# Helical minibinders against a bacterial TSCPD domain-containing protein

## The target and its site

The target was a bacterial TSCPD domain-containing protein, possibly represented here by just one of its domains.

Target sequence: MSSNGLEPLRLCRTKDFGQFLMVRAANMKITVDKTTQKIVNISGGGCPDVPYLAYEMVGKTLSEAQEPVNIGYTLCAYSLNIAYEEMINVIGGKDVSSCRNHTHKRPATSGGAS

Starting binder, 70 residues: MSIKEKALIKLYDFYDDNRENYSLKESAKIILKELKDVEKNGTYKEFPDFHTPEAIKEMIKAIEELLKEL

Folding the sequences together gives this model.
Amino acid sequence: MSSNGLEPLRLCRTKDFGQFLMVRAANMKITVDKTTQKIVNISGGGCPDVPYLAYEMVGKTLSEAQEPVNIGYTLCAYSLNIAYEEMINVIGGKDVSSCRNHTHKRPATSGGAS
Amino acid sequence: MSIKEKALIKLYDFYDDNRENYSLKESAKIILKELKDVEKNGTYKEFPDFHTPEAIKEMIKAIEELLKEL
Repeated sequence: MSSNGLEPLRLCRTKDFGQFLMVRAANMKITVDKTTQKIVNISGGGCPDVPYLAYEMVGKTLSEAQEPVNIGYTLCAYSLNIAYEEMINVIGGKDVSSCRNHTHKRPATSGGAS
Repeated sequence: MSIKEKALIKLYDFYDDNRENYSLKESAKIILKELKDVEKNGTYKEFPDFHTPEAIKEMIKAIEELLKEL
């Protein structure tokens, strides 16, 4: 939806299945048990590093896992990192969403001195 | 993680990939048919996390229970 000409694109979406929460970013998905905060599934794909991303992250809690971009090397790792950060935000009850396009390119240092 | 939980995770993963074509209920029926075909034919390699008839039966029960709620 881009009717306003300033519309940020959603980079990911969240689906709540009750016990499990799933976040999808592009072709990558992460699923977490809401009670234990353990990563129970990583799926999606087409990239050669996806099985390695799953091997390193599934079974760890969100706080124990390394960031996907520190594990993988493809665009899938980048997409998964967006989903991982959104999962942390949603489970942590934060207002900030990593799914939003960061279109605010304000030079904070040039503006903050006034 | 229980066999029932693994079955639900697989279903939800399938549903999300095919959400434009199938409802959750339709997706559950598709997964259930596949599990029953595995049981009938003994083709357990299609579900490498579920190598026993007992595990397949447990997955079938989990999906059938979910269908009663949908």

The site lay mostly on strands of the target. It combined a hydrophobic patch (Phe17, Phe20, Met22 and Val40) with basic side chains (Arg13, Lys15, Arg24 and Lys29), along with polar residues such as Gln19, Asn41 and Ser43. The starting binder met it mainly through helix 1. Nothing was tested at the bench: all structures and effects on binding came from computation. Each variant was made from the best design so far and compared with it.

## Helix 1 against the target's strands

Changing the binder's Tyr12 to Ala, Tyr15 to Ala and Phe50 to Pro was predicted to impair binding severely. Both tyrosines had rested against the target's Phe17, and Tyr12 also against Phe20, while Phe50 had no consistent contact. The variant could not be placed reliably. Lost hydrophobic surface was a plausible cause, though the proline may also have disturbed its loop.

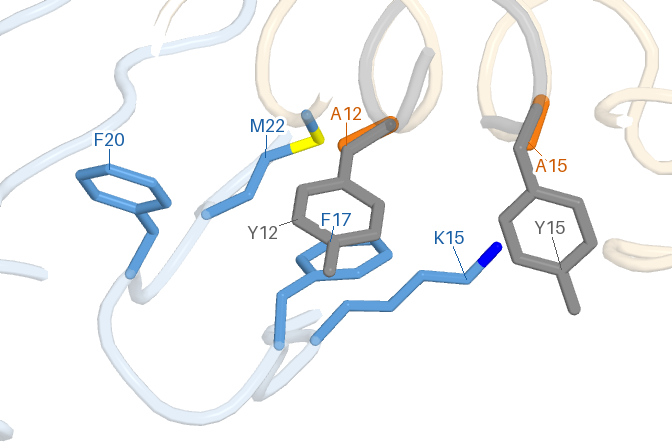
Binder Tyr12 to Ala and Tyr15 to Ala near target Phe17 and Phe20, with old side chains gray, new ones orange and target residues blue. Throughout, dashed lines are the polar contacts of just the one model drawn; the text goes by what most predictions agree on, which may be fewer bonds.

With binder Asp13 to Tyr, Tyr15 to Lys and Arg19 to Glu, predicted affinity decreased sharply. No dependable complex emerged. Asp13 had formed a salt bridge and a backbone hydrogen bond with the target's Lys29, and a hydrogen bond with its Ser43. Tyrosine could not supply that charge, and lysine at position 15 removed a ring from beside the target's Phe17. The effect of Glu19 could not be separated out.

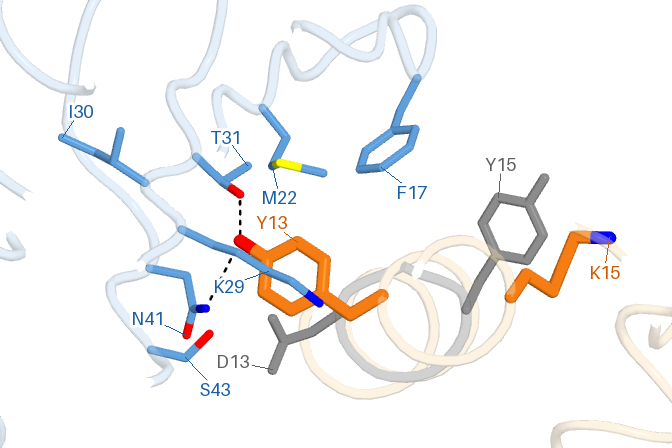
Binder Asp13 to Tyr and Tyr15 to Lys near target Phe17, Lys29 and Ser43.

The combination of binder Glu5 to Tyr, Ile9 to Gln and Asp17 to Tyr was strongly disfavored by the calculation. Glu5 had hydrogen-bonded to the target's Gln19, Ile9 had packed against Phe20, Val40 and Asn41, and Asp17 had paired with Arg24 and Lys29. The new binding mode was uncertain, and any of these disruptions could have been responsible.

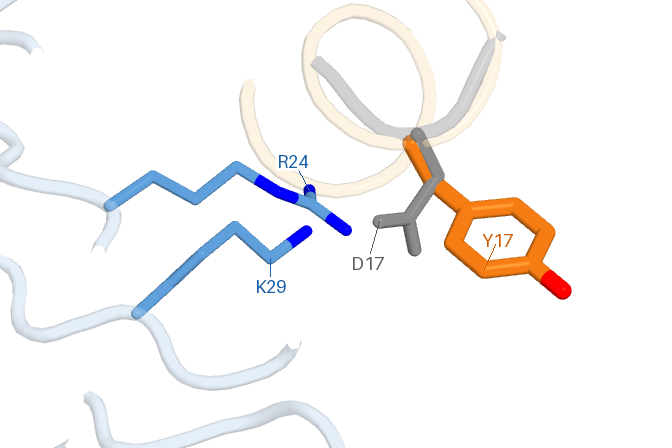
Binder Asp17 to Tyr beside target Arg24 and Lys29, with the variant overlaid on the earlier pose.

Mutating binder Tyr12 to Ile and Arg19 to Glu was predicted to improve binding. Isoleucine kept the contacts with the target's Phe17 and Phe20 and added Met22. Arg19 had sat near the target's like-charged Arg13 and Arg24, whereas Glu19 formed a salt bridge with its Lys15, as the binder's Asp16 now did too. Better packing and relief of repulsion may both have contributed. The pair was carried forward.

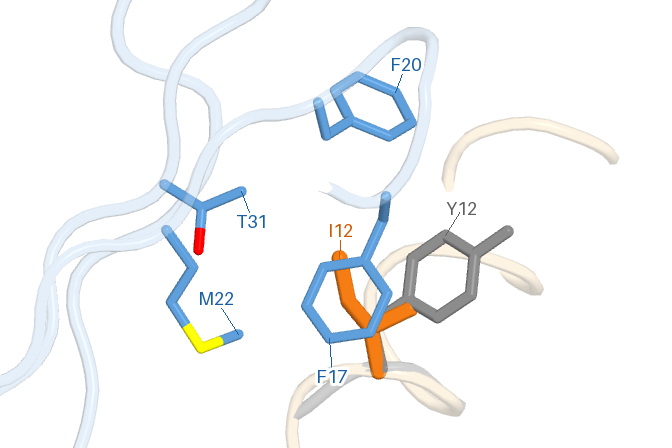
Binder Tyr12 to Ile among target Phe17, Phe20 and Met22.

## The center and charged end of helix 1

Binder Asp13 to Pro with Glu19 to Phe was predicted to be highly deleterious. Proline retained the backbone hydrogen bond to the target's Lys29 but lost the salt bridge, and merely packed against Ser43. Phe19 lay against the target's Lys15 with no charge to offer. The binder's Ile12 also lost touch with target Phe20, perhaps because proline strained the helix.

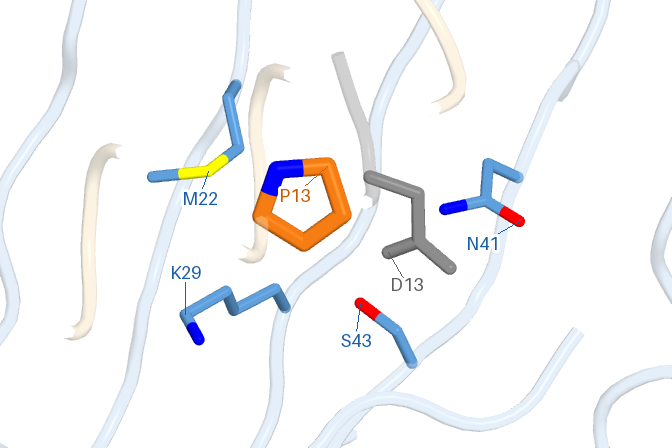
Binder Asp13 to Pro near target Lys29, Asn41 and Ser43.

Predicted affinity fell steeply for binder Ile12 to Phe together with Asp16 to Gln. The calculation found no convincing placement. Asp16 had paired with the target's Lys15, Arg24 and Lys29, which a neutral amide could not do in the same way. Since the similarly sized tyrosine had fitted at position 12, lost charge seemed the likelier explanation.

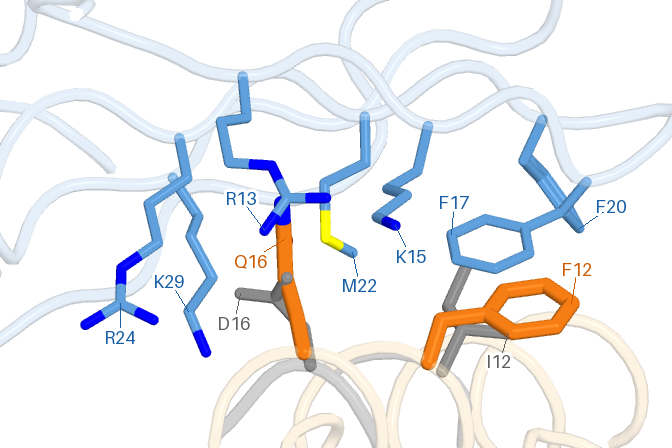
Binder Asp16 to Gln and Ile12 to Phe near target Lys15, Phe17, Phe20, Arg24 and Lys29.

The calculation also heavily disfavored binder Leu8 to Ile, Ile12 to Tyr and Glu19 to Gly. Ile8 lost the leucine's contact with the target's Phe20, the restored tyrosine no longer reached Met22, and glycine gave up the salt bridge to Lys15. Glycine may also have weakened the helix.

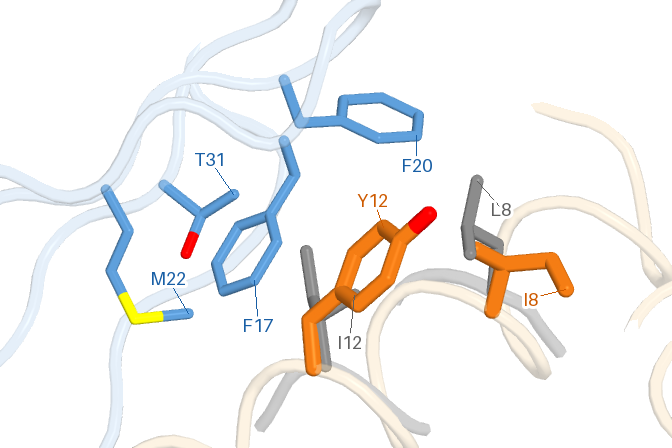
Binder Ile12 to Tyr and Leu8 to Ile beside target Phe17, Phe20 and Met22.

Replacing binder Asp13 with Ser, Asp16 with Ser and Glu19 with Asn was predicted to impair binding greatly. The binder shifted, and hydrogen bonds took the place of salt bridges: Ser13 bonded to the target's Asn41, Ser16 to Asn41 and Ser43, and Asn19 to Lys29. The binder's Ile12 left target Met22. Neutral polar groups apparently could not hold the helix in register against this basic surface.

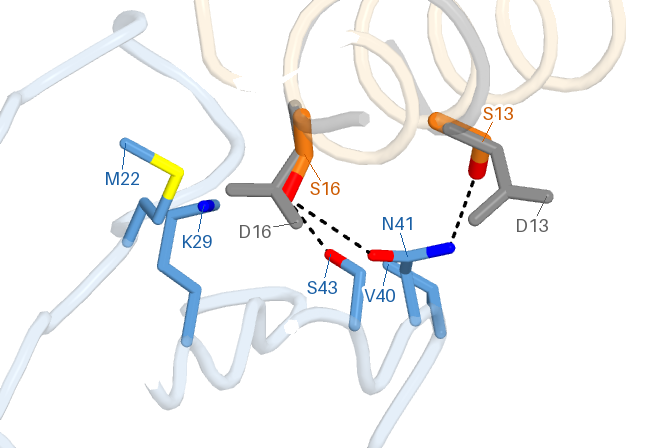
Binder Asp16 to Ser and Asp13 to Ser near target Lys29, Asn41 and Ser43, with the old binder overlaid on the new pose.

## The N-terminus and the hydrophobic patch

Binder Met1 to Tyr with Glu19 to Val decreased predicted affinity. Methionine had touched only the target's Val40, and tyrosine added packing on Phe20 and Asp33 and a hydrogen bond to Asp33. However, Val19 only grazed the target's Arg13 and Lys15, and the binder's Glu5 came away from target Phe20. The lost salt bridge may have outweighed any terminal gains.

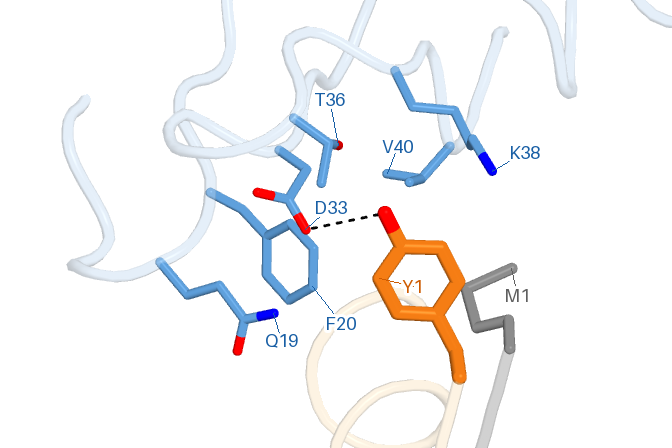
Binder Met1 to Tyr near target Phe20, Asp33 and Val40.

Taken together, binder Glu5 to Asp, Leu8 to Lys and Glu46 to Tyr were predicted to be neutral. Asp5 reproduced the glutamate's contacts with the target's Gln19 and Phe20. Lys8 still lay against Phe20, presumably through its aliphatic stem, and added a hydrogen bond to Gln19. Position 46 made no persistent contact in either form. These mutations were not adopted.

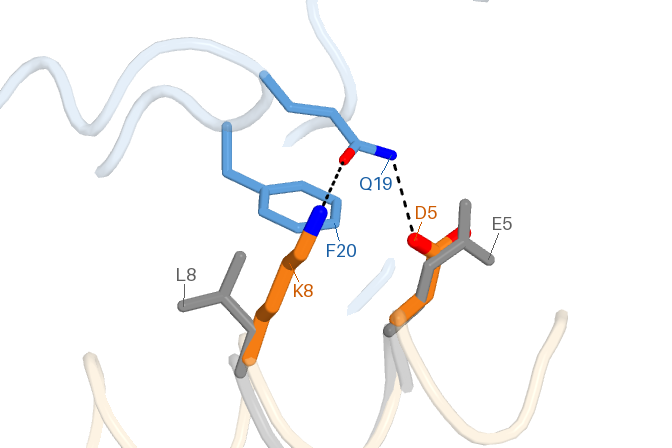
Binder Glu5 to Asp and Leu8 to Lys beside target Gln19 and Phe20.

A large decrease in predicted affinity followed binder Met1 to Trp, Ile9 to Arg and Asp13 to Lys. The helix moved, with Trp1 reaching beyond the target's Val40 to Val58 and Gly59. Arg9 hydrogen-bonded to the Val40 backbone but lacked isoleucine's packing on Phe20 and Asn41. Lys13 lost the target's Lys29 and Ser43 and only brushed Asn41. Charge reversal near Lys29 and a charge in the hydrophobic patch were both likely liabilities.

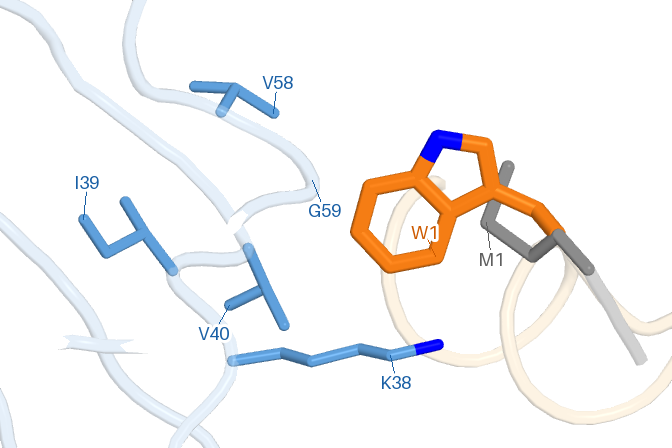
Binder Met1 to Trp near target Val40, Val58 and Gly59, with the old binder overlaid on the new pose.

Binder Met1 to Gln, Glu5 to Asp and Pro48 to Asn were jointly predicted to be beneficial. The contacts did not explain why. Gln1 still touched the target's Val40, Asp5 kept the same partners and remained near the like-charged Asp33, and position 48 stayed out of steady contact. The binder's Leu8 even lost its packing on target Phe20. This variant became the best design so far.

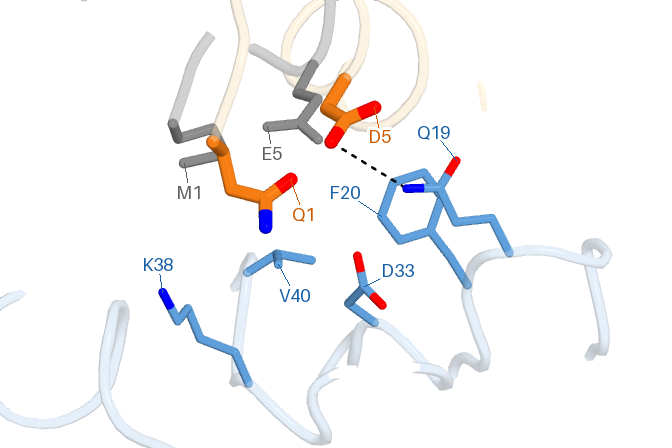
Binder Glu5 to Asp and Met1 to Gln near target Gln19, Phe20, Asp33 and Val40.

Mutating binder Gln1 to Phe, Ile12 to Asp and Asp13 to Asn was predicted to be very deleterious. Its position on the target was left unresolved. Aspartate put a charge where isoleucine had met the target's Phe17, Phe20 and Met22, while asparagine removed the charge facing Lys29. Either could have been costly, and the role of Phe1 was unknown.

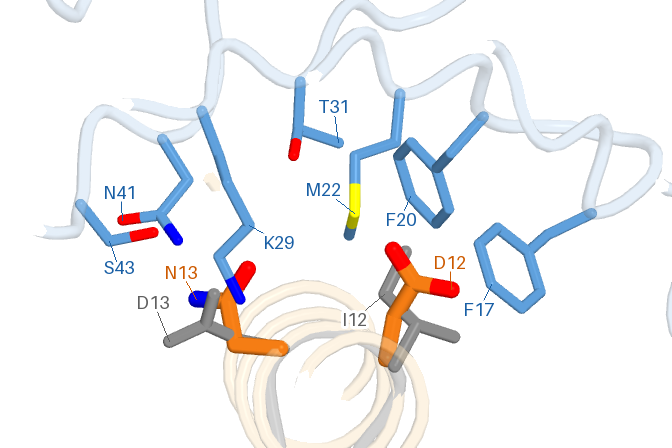
Binder Asp13 to Asn and Ile12 to Asp near target Phe17, Phe20, Met22 and Lys29, with the variant overlaid on the earlier pose.

## Helix 3 and the polar contacts of helix 1

Binder Met59 to Val and Leu66 to Ile, both in helix 3, were predicted to impair binding. Neither position held a contact with the target before or after. Elsewhere, the binder's Leu8 regained target Phe20 and its Asp16 lost a salt bridge to target Arg13. Beta-branched residues suit helices less well, so a change in the binder's own packing was possible, though unproven.

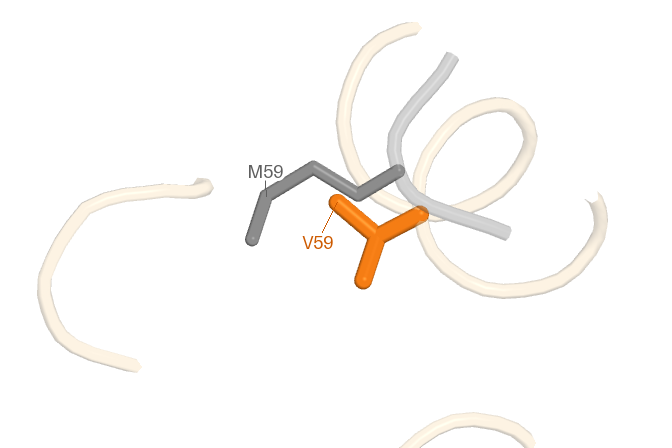
Binder Met59 to Val, with no target residue close enough to draw.

Predicted affinity was essentially unchanged by binder Lys10 to Ile and Asp16 to Glu. Position 10 had no regular partner on the target. Glu16 preserved the salt bridges to the target's Arg13, Arg24 and Lys29, though it only packed against Lys15. This suggested that charge mattered more than length at position 16. The pair was not retained.

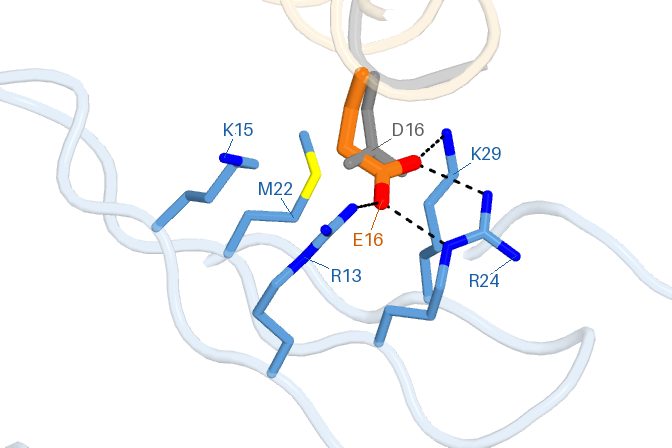
Binder Asp16 to Glu among target Arg13, Lys15, Met22, Arg24 and Lys29.

Binder Ile9 to Val plus Asp13 to Trp was strongly disfavored by the calculation. No trustworthy arrangement was found. Valine offered less surface to the target's Phe20 and Val40, and tryptophan put a bulky neutral ring where a carboxylate had engaged Lys29 and Ser43. The second, more drastic mutation was the likelier cause.

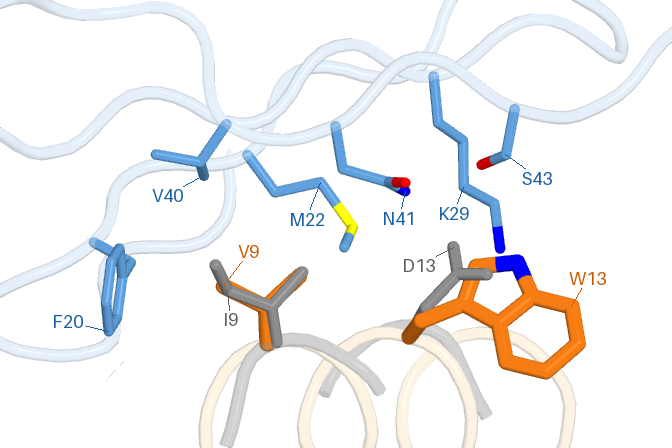
Binder Asp13 to Trp and Ile9 to Val near target Phe20, Lys29, Val40 and Ser43.

Changing binder Gln1 to Asn, Asp5 to Ser and Glu19 to Gln was predicted to weaken binding substantially. Asn1 made only slight contact with the target's Val40 and Asp33, and Ser5 lost the hydrogen bond to the target's Gln19. At binder position 19, the amide gave up glutamate's salt bridges to target Arg13 and Lys15. Both ends of the interface appeared to loosen.

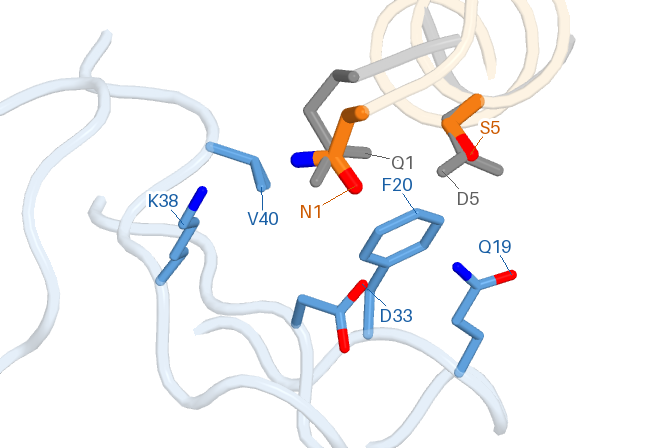
Binder Asp5 to Ser and Gln1 to Asn near target Gln19, Phe20, Asp33 and Val40.

## The whole interface

The best design overall carried Met1 to Gln, Glu5 to Asp, Tyr12 to Ile, Arg19 to Glu and Pro48 to Asn. Its interface was modelled with confidence, and it was predicted to bind far better than the starting design.

Final sequence: QSIKDKALIKLIDFYDDNEENYSLKESAKIILKELKDVEKNGTYKEFNDFHTPEAIKEMIKAIEELLKEL

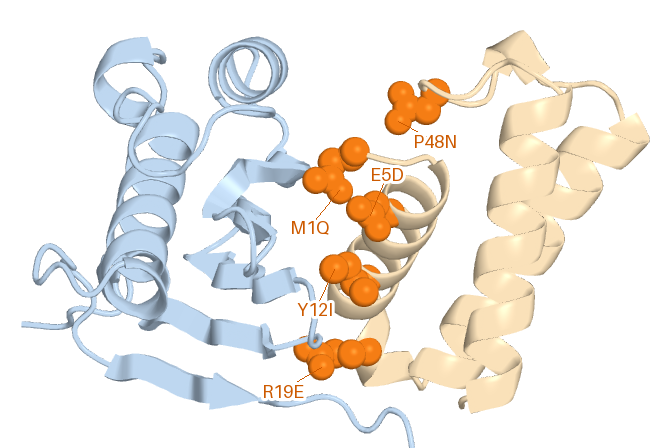
The whole final complex, with the target pale blue, the binder pale orange and side chains differing from the start as orange spheres.

The predictions favored a helix with hydrophobic and acidic stretches along one face, although mutations always came in groups and no single effect was isolated. Binder Ile9, Ile12 and Tyr15 covered the target's Phe17, Phe20, Met22 and Val40. Carboxylates at binder positions 13, 16, 17 and 19 met the target's Arg13, Lys15, Arg24 and Lys29, with Asp13 also bonding to Ser43 and either Asp or Glu serving at 16. At binder position 5, either acid maintained the hydrogen bond to the target's Gln19.

Every variant that replaced the binder's Asp13, or removed the charge at 16, 17 or 19, was disfavored. So were those with a charge at binder position 9 or 12, proline or glycine in helix 1, or beta-branched replacements in helix 3. Extra contacts from large N-terminal aromatics did not rescue predicted binding when salt bridges were lost.